# Reading a minibinder interface on a ribonuclease HI family protein, mutation by mutation

## The target and its site

The target is a ribonuclease HI family protein from Desulfomonile tiedjei, and the sequence shown may be only one domain of it. Enzymes of this family are best known for cutting the RNA strand of RNA–DNA hybrids.

Target sequence: MSCKAYFDGSCFLNYCAIGYVIRDRDGFPVCRASEFAGRGDALKAEYLALVAVVERLTFLRINEATIHGDSRTVICQVNGQMNTRNSNRFLELIMRLRRFFLENPGWRLKWIPRQENGQADALATEGLNGVKRSKWNRLRPSSDPEQSLWSSA

The site combines grease with positive charge. Strand residues C11, F12 and Y15 sit beside loop residues L13 and N14. Helix residues V131, K132, K135, W136, R138 and L139 run alongside, with R39, R140, P141 and W150 around them. A binder here has to cover aromatic and aliphatic side chains while living with several lysines and arginines.

Every pose and every ranking below comes out of structure prediction; nothing has been measured at the bench.

## The starting binder

The binder is an 84-residue helical minibinder.

Starting sequence: MEIIELVEIVLFLAARLAGGEVTEEHEYLMRRIAEELKKLSPEEKREARRVYRALVKDMGPDRPSLFSFPPFRDFLKEVEELLQ

Modelled complex:
Amino acid sequence: MSCKAYFDGSCFLNYCAIGYVIRDRDGFPVCRASEFAGRGDALKAEYLALVAVVERLTFLRINEATIHGDSRTVICQVNGQMNTRNSNRFLELIMRLRRFFLENPGWRLKWIPRQENGQADALATEGLNGVKRSKWNRLRPSSDPEQSLWSSA
Amino acid sequence: MEIIELVEIVLFLAARLAGGEVTEEHEYLMRRIAEELKKLSPEEKREARRVYRALVKDMGPDRPSLFSFPPFRDFLKEVEELLQ
């Protein structure tokens, strides 16, 4: 199965989340995800999103895929288009990701403009909704008759 | 509730308002935030102002200007007034 995958990270106030979608050759979604990813910055979120999508591609046994992201830094580091210093805080992740691509020669990692990555961006941003709900619940009394209004946010 | 947590809730709501339609849930959240801000002591309000300004400054250019969209700007203006 030849697939196209799209990944993105999102970070707001140092809360991070990730999103990805995997589509078959006809453009139908095979899989999508939106997950909270802990504390960090935007670059960390981008690396974590790529880890998530390559792990999912492995789990699904997808042997051929073009994987799209909008972070030039992440794409260049993982493709080996720049040296990674031993002091790089993502050294372990970069090496792990490079091994994924070496072990899966049918996968390609491709840079795209941010404007072309909108669904992955939306999925990543949705991954922050759990943080919003958790903080929102601190404002709700448990007996509030309007509790259901939060579920649509 | 910790002051930084309340301010983070304000900023998460403000970012959502900048991105779209104001819903009944958003209006409920704005009312609840206003109630919590009114409970703050003068010392807590000073801390909240300090935290709010620091977090807004740290948002930087990674998001569109949250202060140029009317629903977002109007909400944040109300927050600033309540913190005085």
């Amino acid at each position: 199965m030849s697939c196209k995958a799209y990944f993105d990270g999102s970070c707001f106030l140092n809360y991070c989340a990730i999103g990805y979608v995997i589509r078959d050759r006809d453009g139908f979604p095979v899989c999508r995800a939106s997950e909270f990813a802990g504390r960090g910055d935007a670059l960390k979120a981008e690396y974590l999103a790529l880890v998530a999508v390559v792990e999912r591609l492995t789990f699904l046994r997808i042997n051929e895929a073009t994987i799209h992201g909008d972070s030039r830094t992440v794409i260049c580091q993982v493709n080996g288009q720049m040296n990674t210093r031993n002091s790089n805080r993502f050294l372990e992740l970069i090496m792990r990701l490079r091994r994924f691509f070496l072990e899966n020669p049918g996968w390609r990692l491709k840079w795209i403009p941010r404007q072309e990555n909108g669904q992955a961006d939306a999925l990543a941003t949705e991954g922050l909704n759990g943080v919003k709900r958790s903080k929102w619940n601190r404002l709700r009394p448990s007996s509030d008759p309007e509790q259901s209004l939060w579920s649509s946010a | 509730m910790e002051i930084i947590e309340l301010v983070e809730i304000v900023l998460f709501l403000a970012a959502r308002l900048a991105g779209g339609e104001v819903t009944e849930e958003h209006e409920y959240l704005m009312r609840r935030i206003a109630e919590e801000l009114k409970k703050l002591s003068p010392e807590e309000k000073r801390e909240a102002r300090r935290v709010y300004r620091a977090l807004v400054k740290d948002m930087g250019p990674d998001r569109p200007s949250l202060f140029s969209f009317p629903p977002f700007r109007d909400f944040l203006k109300e927050v600033e007034e309540l913190l005085q």

Helix 1 supplies much of the contact. The binder's F12 lies against the target's F12, L13, Y15, V131, K132 and K135, while E8 forms a salt bridge with K135 and an H-bond with Y15. Helix 2 adds E25, Y28, L29, R32 and I33, and helix 3 adds M59. Both chains have an F12 and an L13, so I say whose is meant.

Each mutant is compared with the parent, the best-ranked design up to that point.

## Charged and greasy contacts on helices 1 and 2

The first mutant carries E8V and E25S, and it ranks lower than the parent. In the parent, E8 pairs with K135, H-bonds to Y15 and touches the target's L13, while E25 rests on L149 and W150. The mutant's pose is too uncertain to read new contacts. Valine can't pair with a lysine, which may be part of the problem, but the two mutations aren't separated. The parent stays.

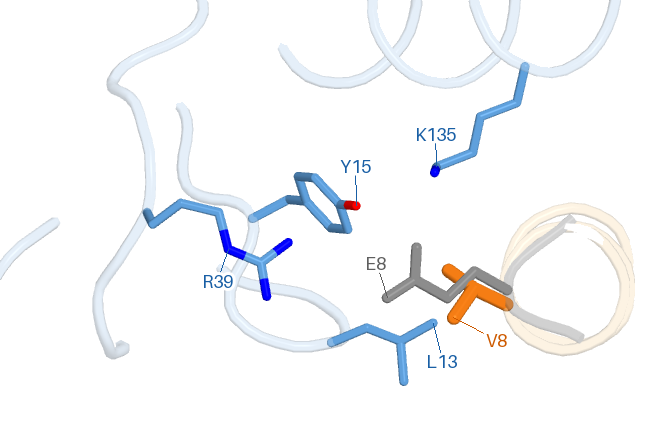
E8V, new side chain orange and old one gray, laid onto the earlier design's pose beside the target's L13, Y15, R39 and K135 in blue. The close-ups each come from a single predicted structure, whose polar contacts are dashed; the text follows the consensus of the predictions, so the two can differ.

Next is L66H, on helix 4. This mutant ranks level with the parent, which is kept. Neither leucine nor histidine has a steady contact with the target here, so a flat result is unsurprising. The binder's L11 does lose its contact with the target's F12, with no visible effect on the ranking.

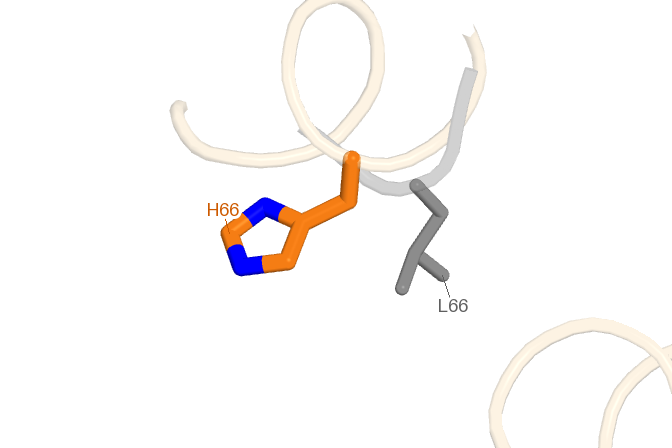
L66H, with no target residue close enough to be drawn.

R32M and L55V come together in the next mutant, which ranks lower. The side chain of R32 H-bonds to the backbone of the target's L139 and also packs against that residue; L55 only grazes the target's L13. The new pose isn't reliable. Methionine can still pack but can't make the H-bond, a likely cost, though L55V may contribute. The parent is unchanged.

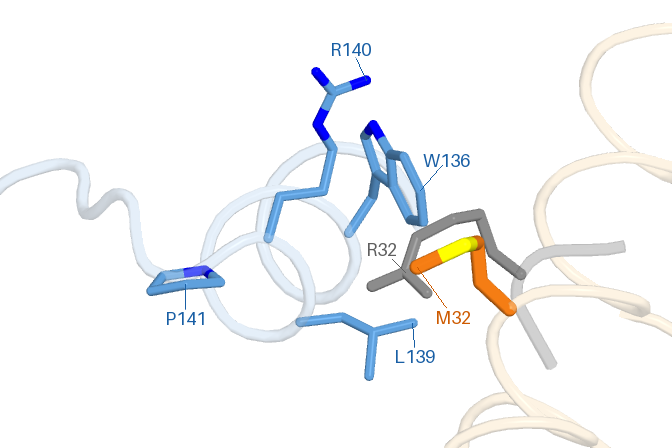
R32M beside the target's W136, L139, R140 and P141.

R32Y tests the same position alone. It ranks lower too, and the parent stays. Tyrosine is large and can H-bond, yet the prediction doesn't settle on a trustworthy pose. One inference that covers both methionine and tyrosine is that the site favors arginine's long, positively charged side chain.

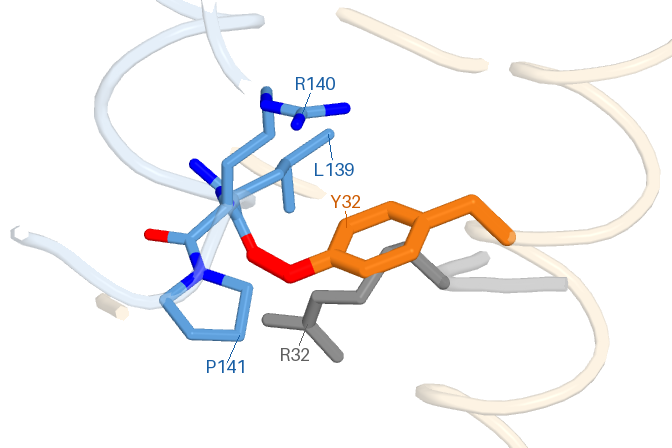
R32Y beside the target's L139, R140 and P141.

The E8M and L11I mutant also ranks lower, so the parent carries on. E8 again gives up its salt bridge with K135 and its H-bond to Y15, and L11 normally packs on the target's F12 and L13. No dependable pose replaces them. Methionine is uncharged, like valine, so losing the ion pair is a plausible reason, but L11I clouds the picture.

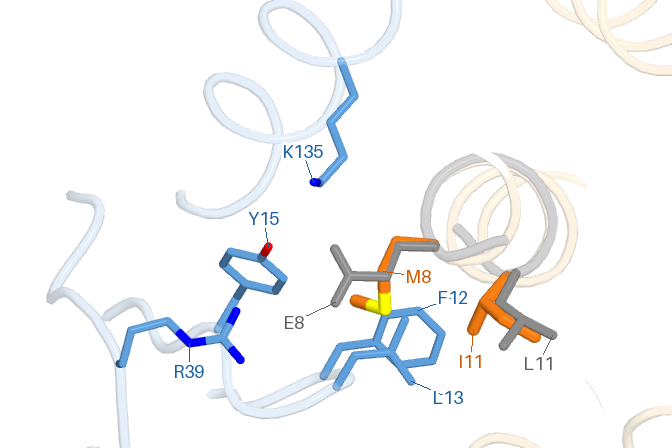
E8M and L11I, laid onto the earlier design's pose, with the target's F12, L13, Y15, R39 and K135.

With E5D and R32L, the mutant ranks lower and the parent is retained. E5 forms a salt bridge with R138. Aspartate keeps the charge but is one carbon shorter, so it may reach less well. Leucine at 32 removes the H-bonding group altogether. The uncertain pose can't say which change matters more.

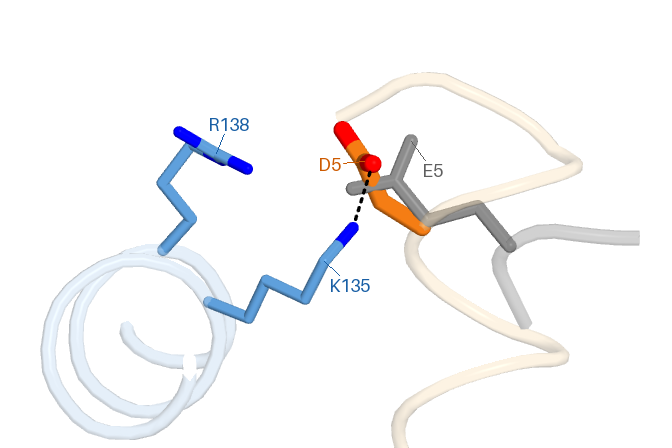
E5D beside the target's K135 and R138.

M1D, a single mutation in the N-terminal loop, ranks lower than the parent, which stays. M1 packs on R138. Aspartate would bring a charge opposite to arginine's, so charge alone doesn't account for the drop. Losing methionine's greasy bulk may, but without a confident pose that remains a guess.

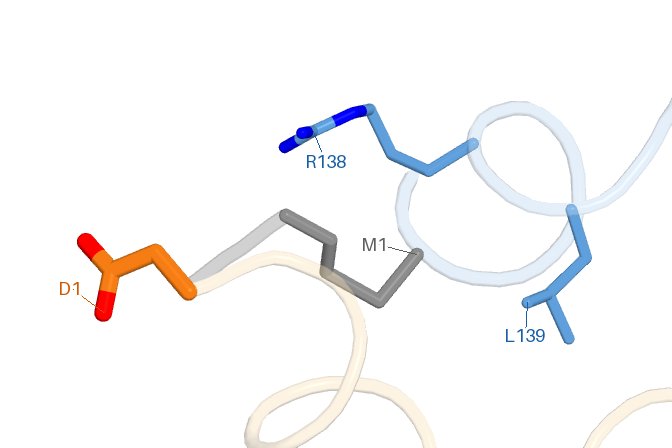
M1D, laid onto the earlier design's pose, with the target's R138 and L139.

## Around K132, W136 and N14

R16S and D58Q are made together, and this mutant ranks far higher than its parent. In the parent, R16 sits close to K132, positive beside positive, and D58 has no steady contact. Afterwards S16 packs on W136 and Q58 H-bonds to N14, while L11 loses the target's F12. Relief of the charge clash is a reasonable inference, but the new H-bond could matter as much, and nothing separates them. The design with S16 and Q58 becomes the parent.

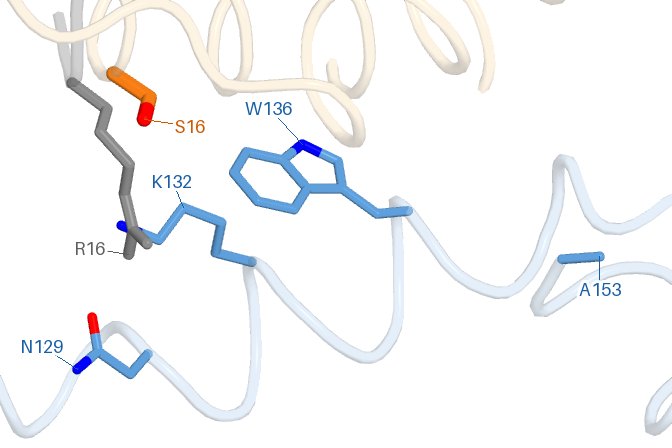
R16S beside the target's N129, K132, W136 and A153.

## The aromatic patch and the helix 2 side

F12L swaps the most heavily buried-looking contact on helix 1 for a smaller one, and the mutant ranks lower. Leucine keeps the target's F12, K132 and K135 but loses L13, Y15 and V131. L11 and L55 pick up contacts nearby, yet E8 no longer packs on K135. Leucine is smaller than phenylalanine and isn't aromatic, so it probably fills the patch less completely. The parent holds.

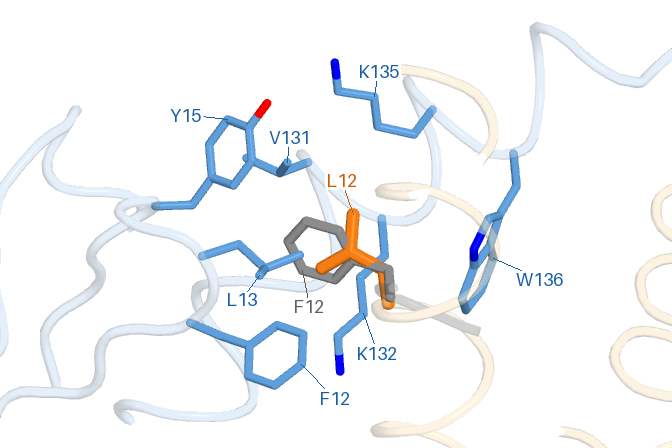
F12L beside the target's F12, L13, Y15, V131, K132, K135 and W136.

E8D and E25Q together give a mutant that ranks far lower. In this parent, E25 forms salt bridges with R133 and R140, while E8 keeps its pairing with K135 and its H-bond to Y15. Glutamine has no charge to offer the arginines, and aspartate is shorter than glutamate; either could hurt. The pose is unreliable and the blame can't be divided. The parent stays.

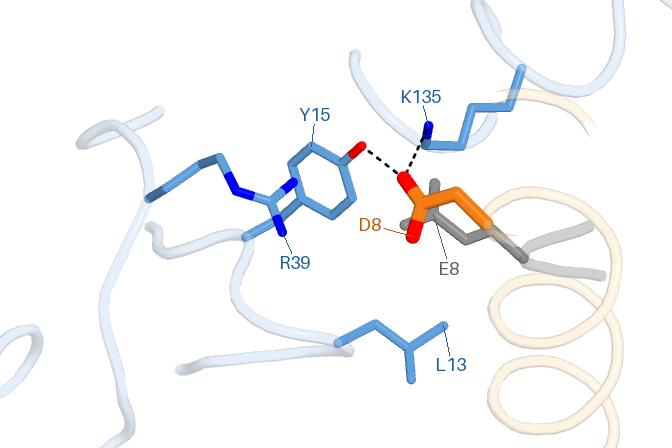
E8D beside the target's L13, Y15, R39 and K135.

The mutant with Y28M and L29V ranks lower. Y28 only brushes L139, R140 and P141, whereas M28 packs on W150. L29 covers W136 and L139, but V29 retains only W136. Valine's smaller side chain may explain the lost L139 contact, though the pair isn't split, so Y28M can't be cleared or blamed. The parent is kept.

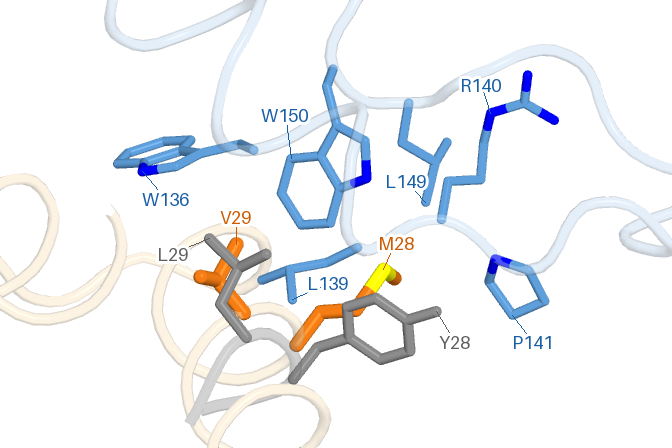
Y28M and L29V beside the target's W136, L139, R140, P141, L149 and W150.

R32E and Q58F make a mutant that ranks far lower, leaving the parent in place. R32's H-bond to the backbone of L139 and Q58's H-bond to N14 are both at stake, and neither new side chain is placed with confidence. Glutamate reverses the charge in a neighborhood rich in arginine and lysine, so simple attraction doesn't explain the result. Phenylalanine can't H-bond through its side chain, which may add to the loss.

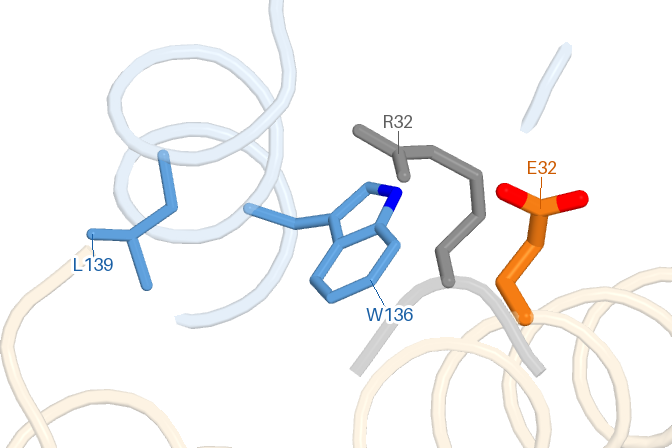
R32E beside the target's W136 and L139.

F12I is paired with L29E, and the mutant ranks far lower. Isoleucine, like leucine, is smaller than phenylalanine and lacks its ring. Glutamate puts a charge where L29 had packed on W136 and L139. Both look costly on simple polarity and size, but the uncertain pose doesn't apportion the damage. The parent remains.

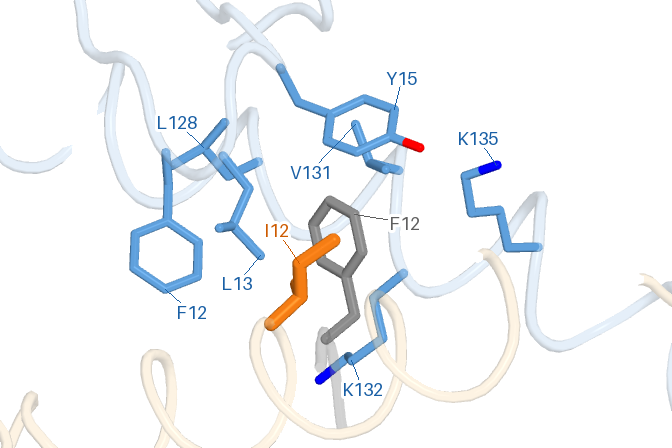
F12I beside the target's F12, L13, Y15, L128, V131, K132 and K135.

In the F12Y and A15G mutant, the ranking is again far lower, and the parent continues. Tyrosine keeps the ring but adds a polar hydroxyl to a largely greasy contact. A15 packs on the target's F12, and glycine has no side chain to do so; glycine also tends to loosen helices. Either mutation could be responsible, and the pose is no help.

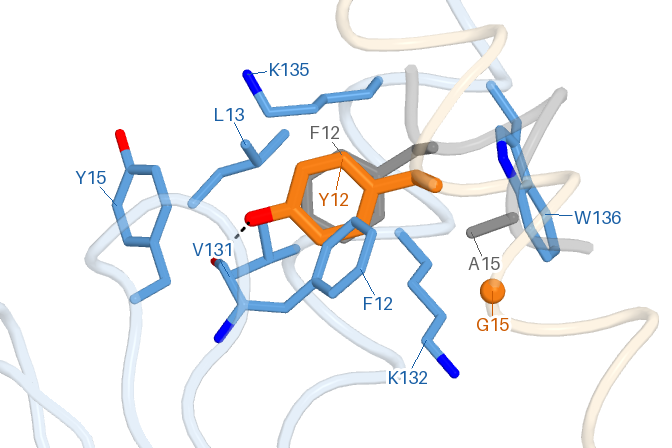
F12Y and A15G beside the target's F12, L13, Y15, V131, K132, K135 and W136.

I9Y joins F12Y in the next mutant, which ranks far lower as well. I9 normally packs on K135 and L139, and the bulkier tyrosine may not fit the same space. F12Y appears in both of these mutants, which is suggestive, but it never appears alone. With no confident pose to compare, the parent stays.

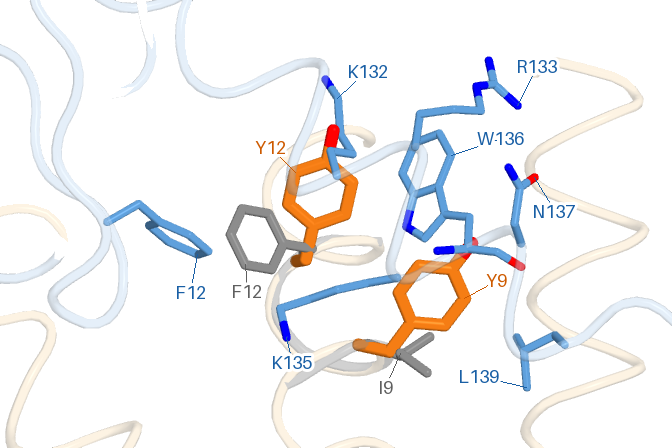
I9Y and F12Y, laid onto the earlier design's pose, with the target's F12, K132, R133, K135, W136, N137 and L139.

## The edge at C11, F12 and L13

L37I and R63H go in together, and the mutant ranks higher. Position 37 has no steady contact before or after. R63 also has none, but the side chain of H63 H-bonds to the backbone of C11 and packs on the target's F12. Those contacts make R63H the likelier source of the gain, though L37I isn't ruled out. This design is the new parent.

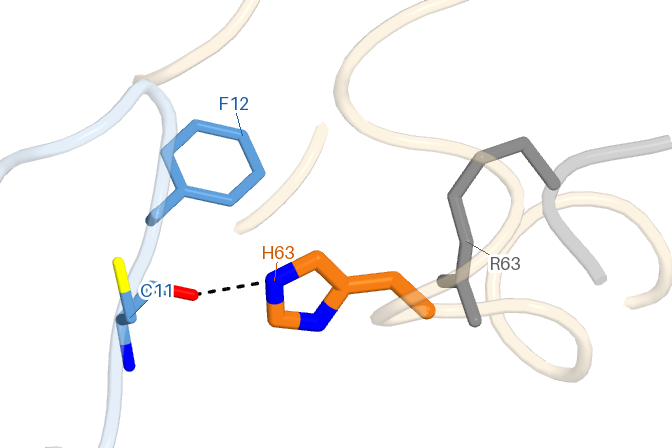
R63H, with the old binder laid onto the new pose, beside the target's C11 and F12.

M59V is a single mutation on helix 3, and it ranks higher than the parent. Methionine and valine both pack on the target's F12 and L13, so the listed contacts don't explain the improvement. What they do show is that a smaller greasy side chain can hold the same two neighbors. V59 is carried forward.

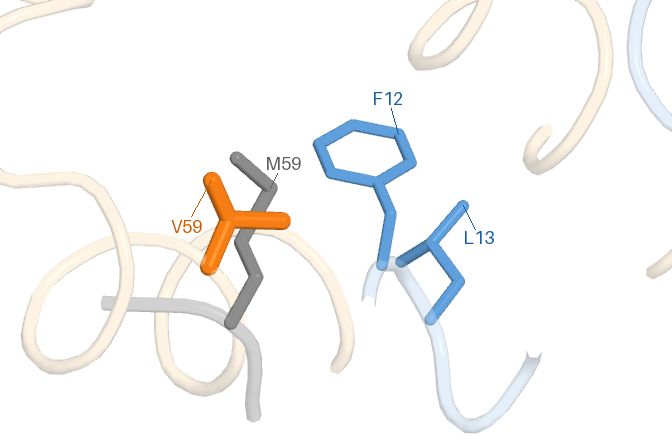
M59V beside the target's F12 and L13.

I4R and L66H form a mutant that ranks lower, and the parent stays. I4 has no steady target contact; R4 comes close to R39, two positive charges together. L66 lightly touches the target's F12 in this parent, and H66 doesn't. L11 loses that same phenylalanine. Charge repulsion is a fair suspicion, but L66H is present too.

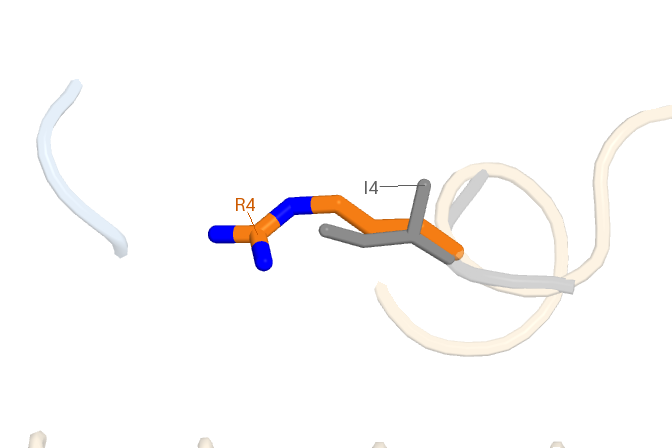
I4R, with no target residue close enough to be drawn.

L66H alone also ranks lower here, so the parent stands. The same mutation was neutral in the starting design, where L66 had no steady contact. Now its light touch on the target's F12 disappears, while M1 gains a contact with L139. Swapping a greasy side chain for a more polar one beside phenylalanine may cost something, but the contact is slight and the explanation tentative.

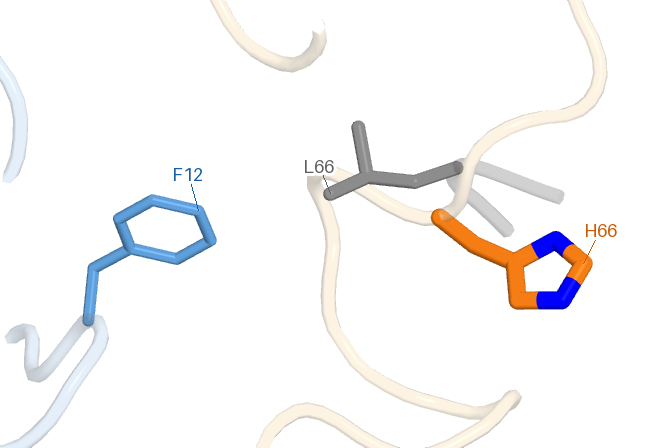
L66H beside the target's F12.

The overall best is therefore the starting design plus R16S, D58Q, L37I, R63H and M59V. It ranks far higher than the start, and its predicted interface is confident.

Final sequence: MEIIELVEIVLFLAASLAGGEVTEEHEYLMRRIAEEIKKLSPEEKREARRVYRALVKQVGPDHPSLFSFPPFRDFLKEVEELLQ

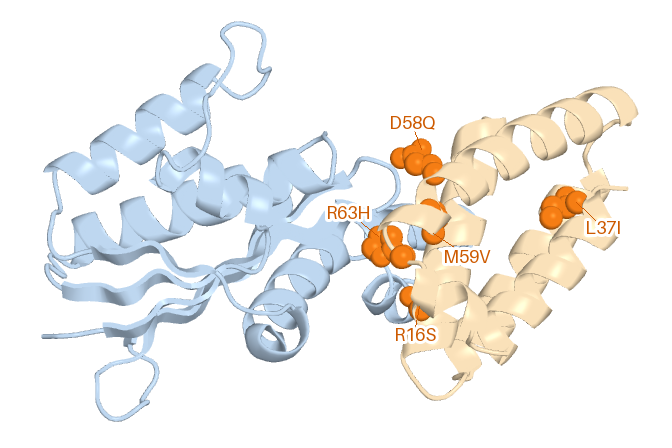
The whole final complex, target pale blue and binder pale orange, with the side chains that differ from the start as orange spheres.

## What this target wants from a binder

The predictions favor a large, purely greasy aromatic at binder position 12, against the target's F12, L13, Y15 and V131. Leucine ranks lower by itself; isoleucine and tyrosine also rank lower, but only in company. Around it, A15 and L11 add small and medium greasy contacts, and V59 does well against the target's F12 and L13.

They also favor negative charge where the target is basic: E5 toward K135 and R138, E8 toward K135, and E25 toward R140. Every mutant that changes one of these ranks lower, even when aspartate preserves the charge, but each contains a second mutation, so no single glutamate is proven essential.

R32 is the exception to "acid against base". Its side chain H-bonds to the backbone of L139, and methionine, tyrosine, leucine and glutamate all rank lower there, with tyrosine tested alone. Nearby, L29 suits W136 and L139, though its replacements were never isolated.

At the edges, modest polar side chains look useful: Q58 for N14, and H63 for the backbone of C11. S16 avoids placing a positive charge near K132. The gains at 16, 58 and 63 came in pairs, so their individual shares are unknown.

What to avoid, on these predictions, is extra positive charge near K132 or R39, shrinking or adding polarity at F12, and trading away R32. L66 is best left greasy in the final context, although the same change made no difference in the start.